The nanobody in this run covered a largely helical patch on a DUF3168 domain-containing protein from Kribbella, where small and hydrophobic side chains lay flanked by acidic ones. Every structure and binding effect described here was a model prediction, and experiments might show something different.

Target sequence: MTLRVKFPDPRKVALGILRAEPTSTYGATVKFGTVFPEERKQAAQGLPYVRVSVDSRSGFYPVTATAALRVQVWAASEDKAQDLAELLKAVLLSNPGDANQRGCSEGVGPLPATDPESGSPFAYFTAALRLRPTPL

Starting nanobody: DVQLQESGGGLVQAGGSLRLSCAASGSDLSRLVAGWWRQAPGKEREFVARIVLNETRLLADSVKGRFTISIDSAENTLALQMNRLKPEDTAVYYCFALRRSQYWGQGTQVTVSS

Computed backbone of the complex, before any changes:
């Protein structure tokens, strides 16, 4: 029997995990997204912003799929961005799993970086998100 | 460099209680994320509980109302109080901490007999 499945959008899955945490976990209200123009406006106001993107995907269809997530964090200072990135990473790595995913494993970071267009500093980390298939 | 050492595992009858401890050195548990995962034979490692900055707690649905997680800041130890234990709680329990990198203890066996 040949299974036909789909894997969920890893960005939406990761955002779901991060947004489910109460504000007290992060110590502040955090804006989450996947696009840069919105992030820049929020960061310029000094409010934390988190962008989730995918560096790569791998696996063996229809059995496995793993996404290399990249999480970028802007905040009021480099130190605050680094602290928030560590908390976001911990939330992803300590998440119990759900219908869409089987957990995250550690990648690199959090590390400091600079936005090449704006010159604004940010922190980033990567994580491998293991996705669950669903039947078509 | 964080080092973690679990203790307090053992054999207990169903309905009983155990308290696991995780002694930490190299970093203050109150300033990071720390928690517990468990692994039963033939199964993947399963999330149990974690605490963020000695403040915000999350417990797996399967243990809510039965397990409590806490940090003793004076002793720099993470504790997991396990009440009303069930045979399905049988596993090796691992302490973890996250401070830039993820650190794990060696694990402690909990066996719940019916």
């Amino acid at each position: 029997m040949t299974l036909r499945v789909k894997f969920p959008d890893p960005r939406k899955v990761a955002l779901g995990i991060l947004r489910a945490e109460p504000t007290s976990t992060y110590g502040a209200t955090v804006k989450f997204g996947t696009v840069f123009p919105e992030e820049r406006k929020q960061a310029a106001q000094g409010l934390p912003y988190v962008r989730v993107s995918v560096d790569s995907r791998s696996g063996f269809y229809p059995v496995t799929a793993t996404a290399a997530l990249r999480v970028q964090v802007w905040a009021a200072s480099e130190d605050k961005a680094q602290d928030l990135a560590e908390l976001l990473k911990a939330v992803l790595l300590s998440n119990p799993g759900d219908a869409n995913q089987r957990g995250c494993s550690e990648g690199v970071g959090p590390l400091p970086a600079t936005d090449p267009e704006s010159g604004s500093p940010f922190a980033y980390f990567t994580a491998a998100l293991r996705l669950r298939p669903t039947p078509l | 460099d964080v080092q973690l050492q679990e203790s307090g595992g053992g054999l207990v009858q169903a309905g009983g209680s155990l308290r696991l401890s995780c002694a930490a050195s190299g970093s203050d548990l109150s300033r990071l994320v720390a928690g517990w995962w468990r692994q039963a034979p033939g199964k993947e490692r399963e999330f149990v509980a974690r605490i963020v900055l000695n403040e915000t707690r999350l417990l797996a649905d399967s243990v809510k109302g039965r397990f409590t997680i806490s940090i003793d800041s004076a002793e720099n130890t993470l504790a997991l109080q396990m009440n009303r234990l069930k045979p399905e709680d049988t596993a090796v329990y691992y302490c973890f901490a996250l401070r830039r990198s993820q650190y794990w203890g060696q694990g402690t066996q909990v066996t719940v007999s019916s």

Residues are numbered sequentially along each chain, without an antibody numbering scheme. At the start, the binder's hydrophobic residues met target Leu87, Ala90, Ser94 and Pro96, while binder Arg50 and Arg100 paired with target Glu21 and Glu86. A script chose the substitutions and made them on the incumbent, the best design so far.

## Trial 1: Leu58 to Phe

According to the structural model, Leu58 to Phe in CDR2 sharply decreased binding. The leucine had rested against target Pro96, but the variant could not be placed reliably. A rigid aromatic ring may have been too bulky there.

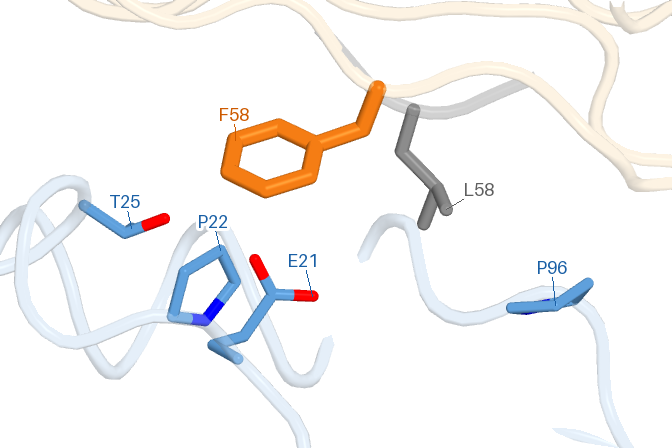
Leu58 to Phe near target Glu21, Pro22, Thr25 and Pro96, with the old side chain gray, the new one orange and target residues blue. Dashes in these pictures mark polar contacts in a single prediction; the text goes by what most predictions agree on, which may be fewer bonds.

## Trial 2: Leu32 to Met

Bearing Leu32 to Met in CDR1, the binder was predicted to bind far more strongly, and it became the incumbent. Neither side chain made lasting contact with the target. Elsewhere, binder Thr56 gained a hydrogen bond to target Glu21. The effect was presumably indirect, and the contacts did not explain its size.

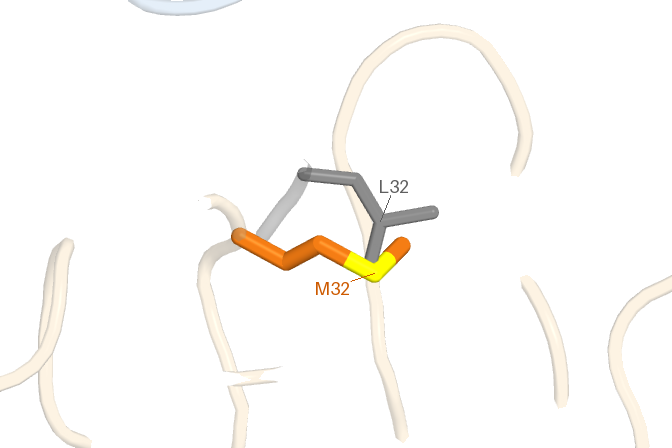
Leu32 to Met, with no target residue close enough to draw.

## Trial 3: Phe96 to Trp

Carrying Phe96 to Trp in CDR3, the design was probably a weaker binder than the incumbent. Both rings lay against target Ser94. Binder Trp37 and Arg50 gained contacts with that serine, but Thr56 switched its hydrogen bond from target Glu21 to Ser24, and binder Arg99 lost touch with target Leu87. The larger ring may have nudged the whole interface.

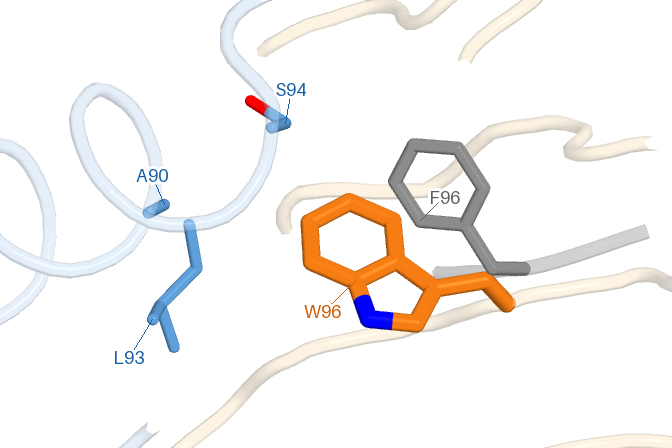
Phe96 to Trp beside target Ala90, Leu93 and Ser94.

## Trial 4: Arg50 to Lys, Leu53 to Gln, Leu98 to Ser

In the model, Arg50 to Lys and Leu53 to Gln in CDR2, with Leu98 to Ser in CDR3, greatly decreased binding. No dependable complex emerged. The arginine had formed a salt bridge with target Glu21, while Leu53 had covered target Thr25 and Leu87, and Leu98 target Ala90 and Leu93. Lysine kept the charge and both leucines turned polar, but their effects could not be separated.

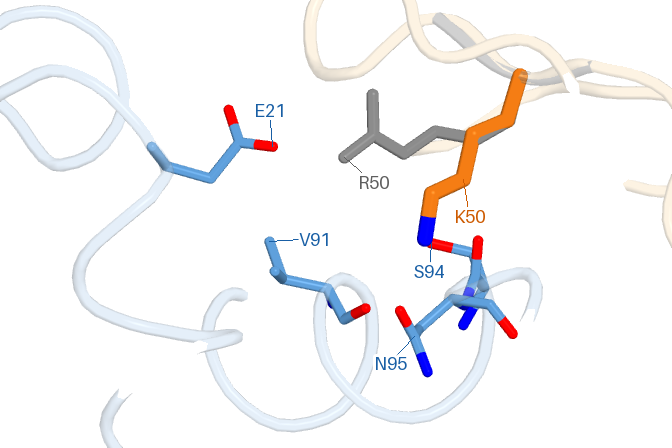
Arg50 to Lys, laid onto the earlier design's pose, near target Glu21, Val91, Ser94 and Asn95.

## Trial 5: Leu58 to Glu

With Leu58 to Glu, the binder was expected to bind much less strongly. Its position on the target became uncertain. A charged carboxylate was plausibly a poor replacement for leucine against the nonpolar ring of target Pro96.

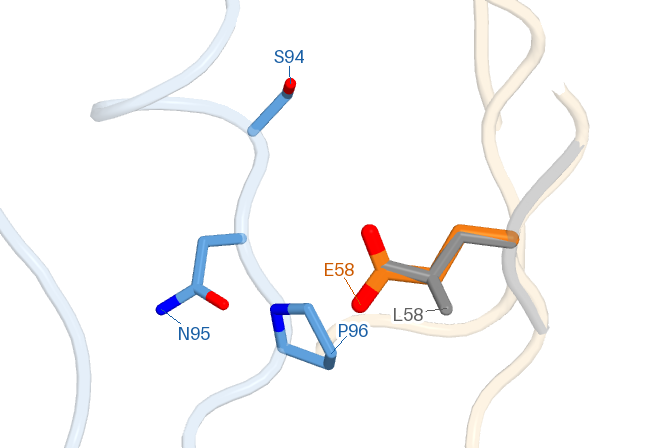
Leu58 to Glu, overlaid on the earlier pose, near target Ser94, Asn95 and Pro96.

## Trial 6: Arg50 to Tyr

Carrying Arg50 to Tyr, the design was predicted to be a far weaker binder. The arginine had lain along target Ser94 and paired with Glu21, whereas the variant found no convincing fit. Tyrosine offered bulk but no positive charge to sustain the salt bridge.

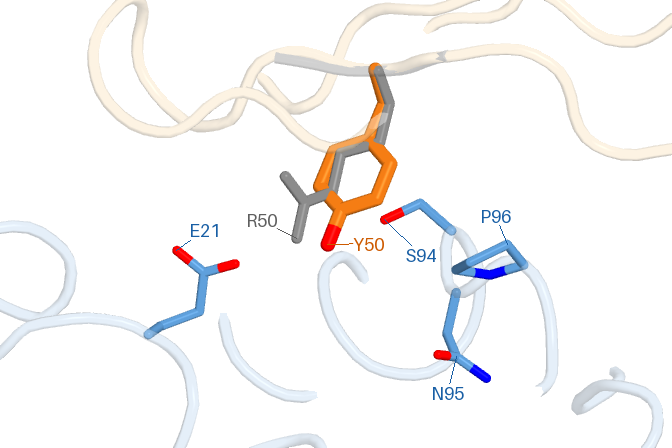
Arg50 to Tyr, overlaid on the earlier pose, near target Glu21, Ser94, Asn95 and Pro96.

## Trial 7: Leu98 to Ile

According to the model, Leu98 to Ile increased binding, and it joined Met32 in the incumbent. Isoleucine stayed on target Ala90 but gave up Leu93. Binder Gln102 took over that contact and hydrogen-bonded to target Glu106, while binder Arg50 gained a hydrogen bond to target Ser94. Branching nearer the backbone may have let the loop settle better.

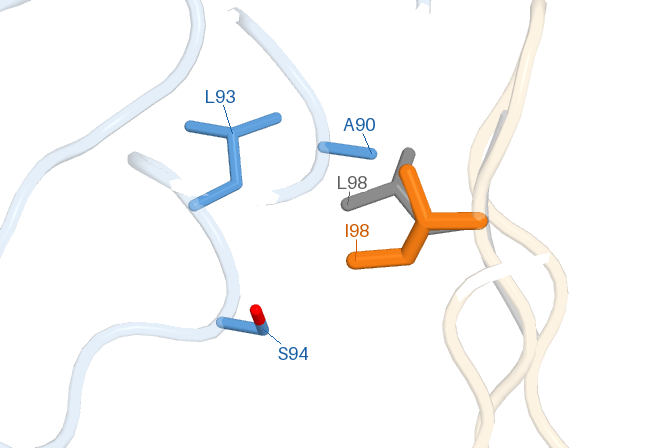
Leu98 to Ile beside target Ala90, Leu93 and Ser94.

## Trial 8: Val33 to Ile

Bearing Val33 to Ile in CDR1, the binder was predicted to bind less strongly. The longer side chain reached target Val91 as well as Ala90. Despite new hydrogen bonds elsewhere, binder Thr56 lost target Glu21, and binder Gln102 lost target Leu93 and Glu106. The extra carbon may have shifted an already snug fit.

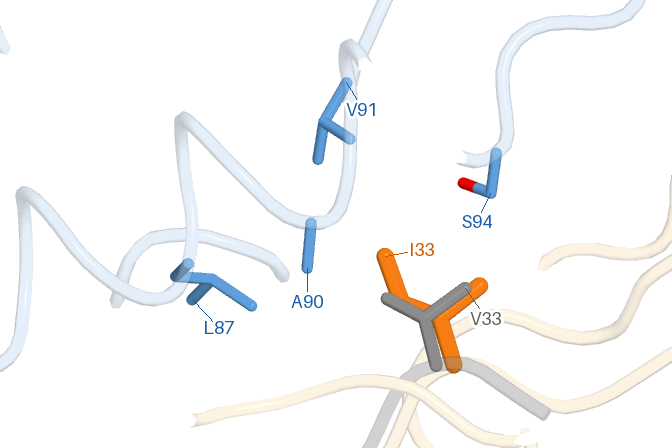
Val33 to Ile among target Leu87, Ala90, Val91 and Ser94.

## Trial 9: Gln102 to Lys

Carrying Gln102 to Lys in CDR3, the design probably bound about as well as the incumbent, which stayed in place. Lysine still touched target Leu93 but lost the hydrogen bond to Glu106. Its positive charge brought no salt bridge with that glutamate.

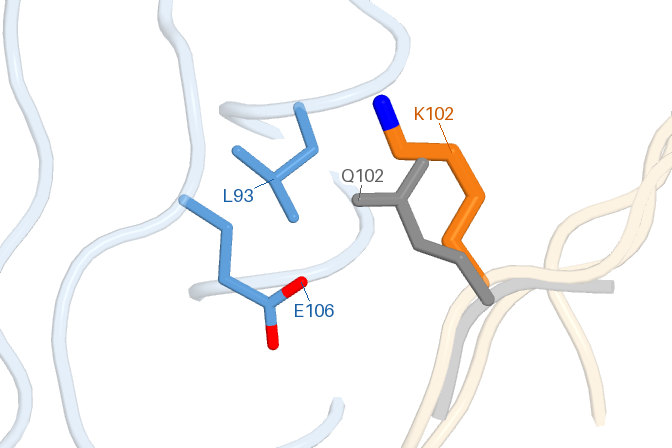
Gln102 to Lys beside target Leu93 and Glu106.

## Trial 10: Arg99 to Phe

In the model, Arg99 to Phe in CDR3 decreased binding substantially. The arginine had lain against target Leu87 and held Asp83 through both a salt bridge and a hydrogen bond to its backbone. Phenylalanine merely leaned on target Glu86, and binder Gln102 also lost its bond to target Glu106. This acidic stretch seemed to favor a positive partner.

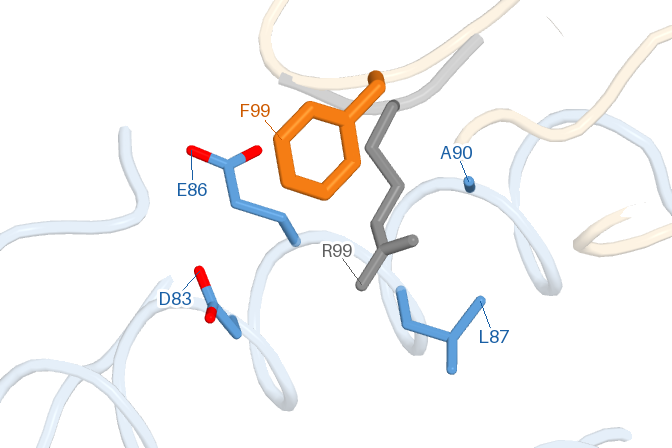
Arg99 to Phe near target Asp83, Glu86, Leu87 and Ala90.

## Trial 11: Ile98 to Thr, Arg99 to Asn, Arg100 to Lys

With Ile98 to Thr, Arg99 to Asn and Arg100 to Lys, the binder was expected to bind far less strongly. No reliable arrangement was found. These CDR3 residues had engaged target Ala90, Asp83 and Glu86, respectively. The loop lost hydrophobic surface and a positive charge at once, so no single substitution could be blamed.

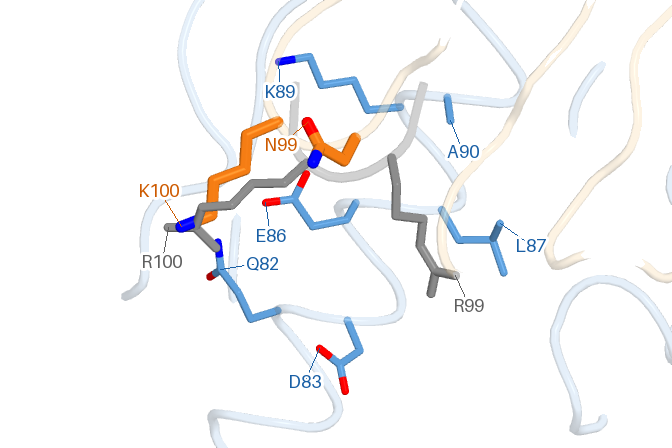
Arg100 to Lys and Arg99 to Asn near target Gln82, Asp83, Glu86, Leu87, Lys89 and Ala90.

## Trial 12: Leu58 to Val

Carrying Leu58 to Val, the design was probably a weaker binder than the incumbent. Valine was still hydrophobic but shorter, and it no longer kept contact with target Pro96. The penalty was milder than with phenylalanine or glutamate, suggesting that a small gap was easier to tolerate than bulk or charge.

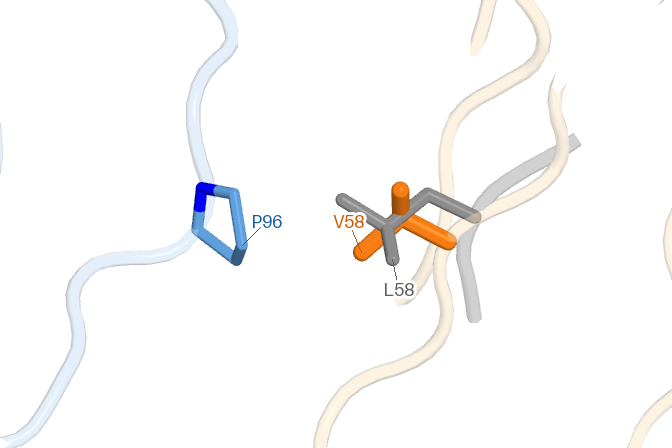
Leu58 to Val beside target Pro96.

## Trial 13: Val52 to Tyr, Glu55 to Ser, Thr56 to Tyr

According to the model, Val52 to Tyr, Glu55 to Ser and Thr56 to Tyr in CDR2 together decreased binding. The tyrosines left target Glu21 and Pro22, with Tyr52 meeting Thr25 and Leu87, and Tyr56 meeting Ser24 and Thr25. Ser55 stayed clear of the target. Binder Leu53 and Arg99 lost target Leu87, and Arg99 traded its salt bridge with Asp83 for one with Glu86. The new rings may have displaced better contacts.

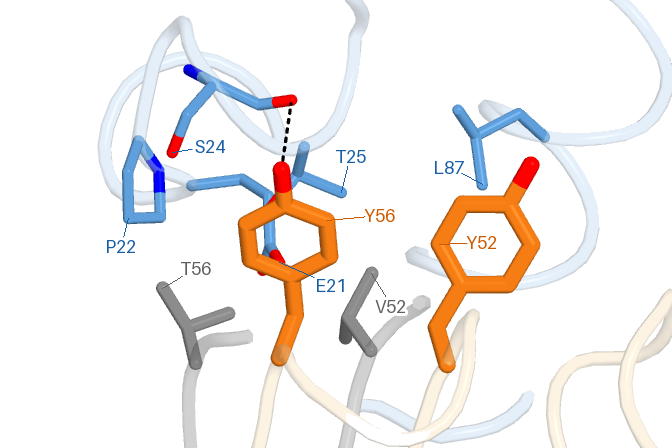
Thr56 to Tyr and Val52 to Tyr near target Glu21, Pro22, Ser24, Thr25 and Leu87.

## Trial 14: Gln102 to Asn

Bearing Gln102 to Asn, the binder had essentially unchanged predicted strength, and the incumbent was retained. The shorter amide kept the hydrogen bond to target Glu106 but lost Leu93, the reverse of lysine. Apparently either contact could be spared.

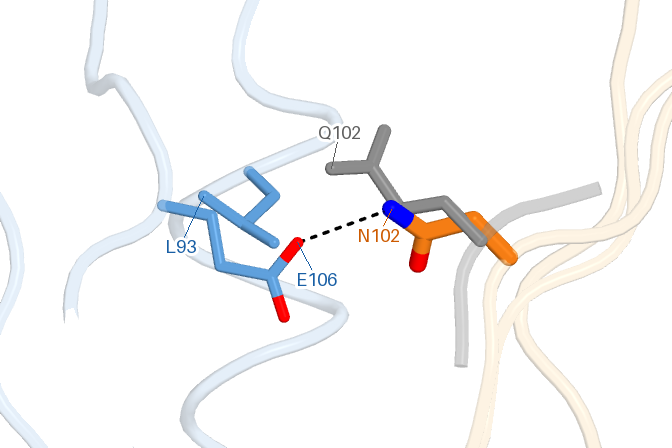
Gln102 to Asn beside target Leu93 and Glu106.

## Trial 15: Ala34 to Val, Glu55 to Ile, Leu58 to Val

Carrying Ala34 to Val, Glu55 to Ile and Leu58 to Val, the design was predicted to be a stronger binder, and it became the incumbent. Position 34 in CDR1 remained off the target. Ile55 grazed target Ser24 and Thr25, where glutamate had brushed only Thr25, and Val58 lightly touched target Pro96. Binder Arg99 lost target Leu87.

Since Val58 alone had hurt, the gain presumably depended on one or both of its companions, perhaps through firmer internal packing or removal of a negative charge. The contacts did not settle this.

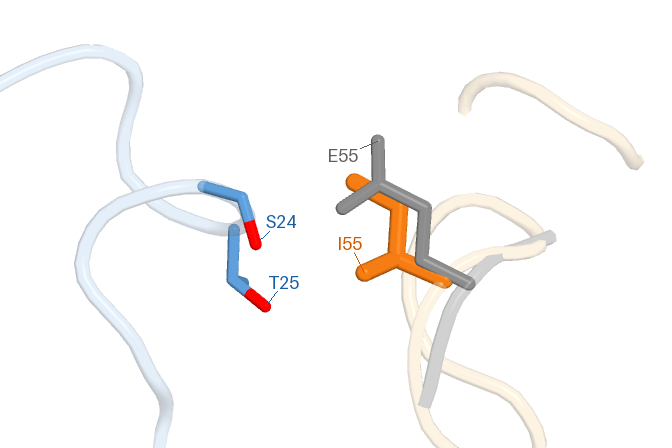
Glu55 to Ile beside target Ser24 and Thr25.

## Trial 16: Arg50 to Gly

In the model, Arg50 to Gly decreased binding drastically. The variant had no well-defined placement. Arginine had paired with target Glu21 and hydrogen-bonded to Ser94 and the backbone of Val91, a network that glycine had no side chain to supply.

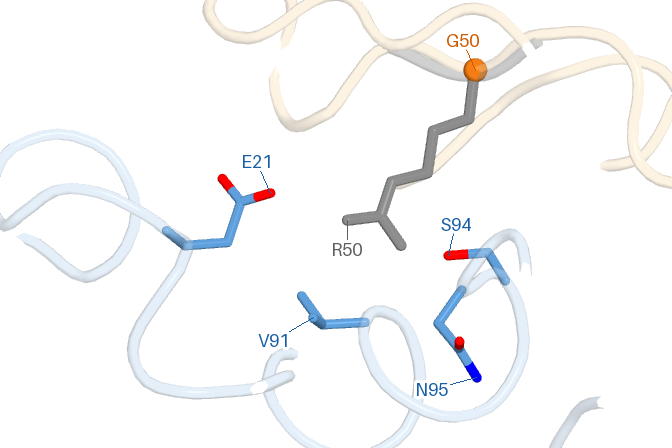
Arg50 to Gly, overlaid on the earlier pose, near target Glu21, Val91, Ser94 and Asn95.

## What the predictions favored

The best design came from trial 15 and carried Met32, Val34, Ile55, Val58 and Ile98. It was predicted to bind far more strongly than the starting nanobody, with a confidently modelled interface that included a salt bridge from framework Glu44 to target Arg130.

Final nanobody: DVQLQESGGGLVQAGGSLRLSCAASGSDLSRMVVGWWRQAPGKEREFVARIVLNITRVLADSVKGRFTISIDSAENTLALQMNRLKPEDTAVYYCFAIRRSQYWGQGTQVTVSS

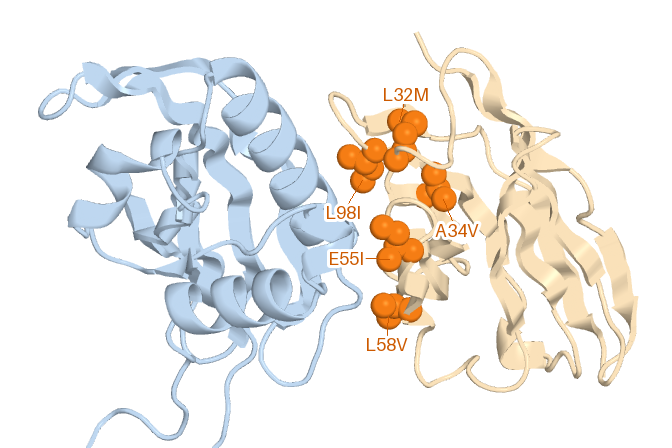
The final complex, with the target pale blue, the binder pale orange and side chains that differ from the start as orange spheres.

The predictions favored arginines facing the target's acidic residues: binder Arg50 at Glu21 and Arg99 at Asp83. Every variant that replaced either fared much worse. Binder Arg100 lay against target Glu86 but was never tested alone.

Between those anchors, the preferred side chains were hydrophobic and closely fitted: binder Val33 and Ile98 on target Ala90, Leu53 on Leu87, and Phe96 on Ser94. Binder Thr56 supplied a hydrogen bond to target Glu21. Position 58 suited an aliphatic residue, with valine coming out ahead only alongside Val34 and Ile55. Position 102 tolerated different polar residues, and methionine was favored at 32 without direct contact.

The changes to avoid were extra bulk at binder positions 33 and 96, an aromatic or acidic residue at 58, the combined CDR2 change with tyrosines at 52 and 56, and above all the loss of Arg50 or Arg99.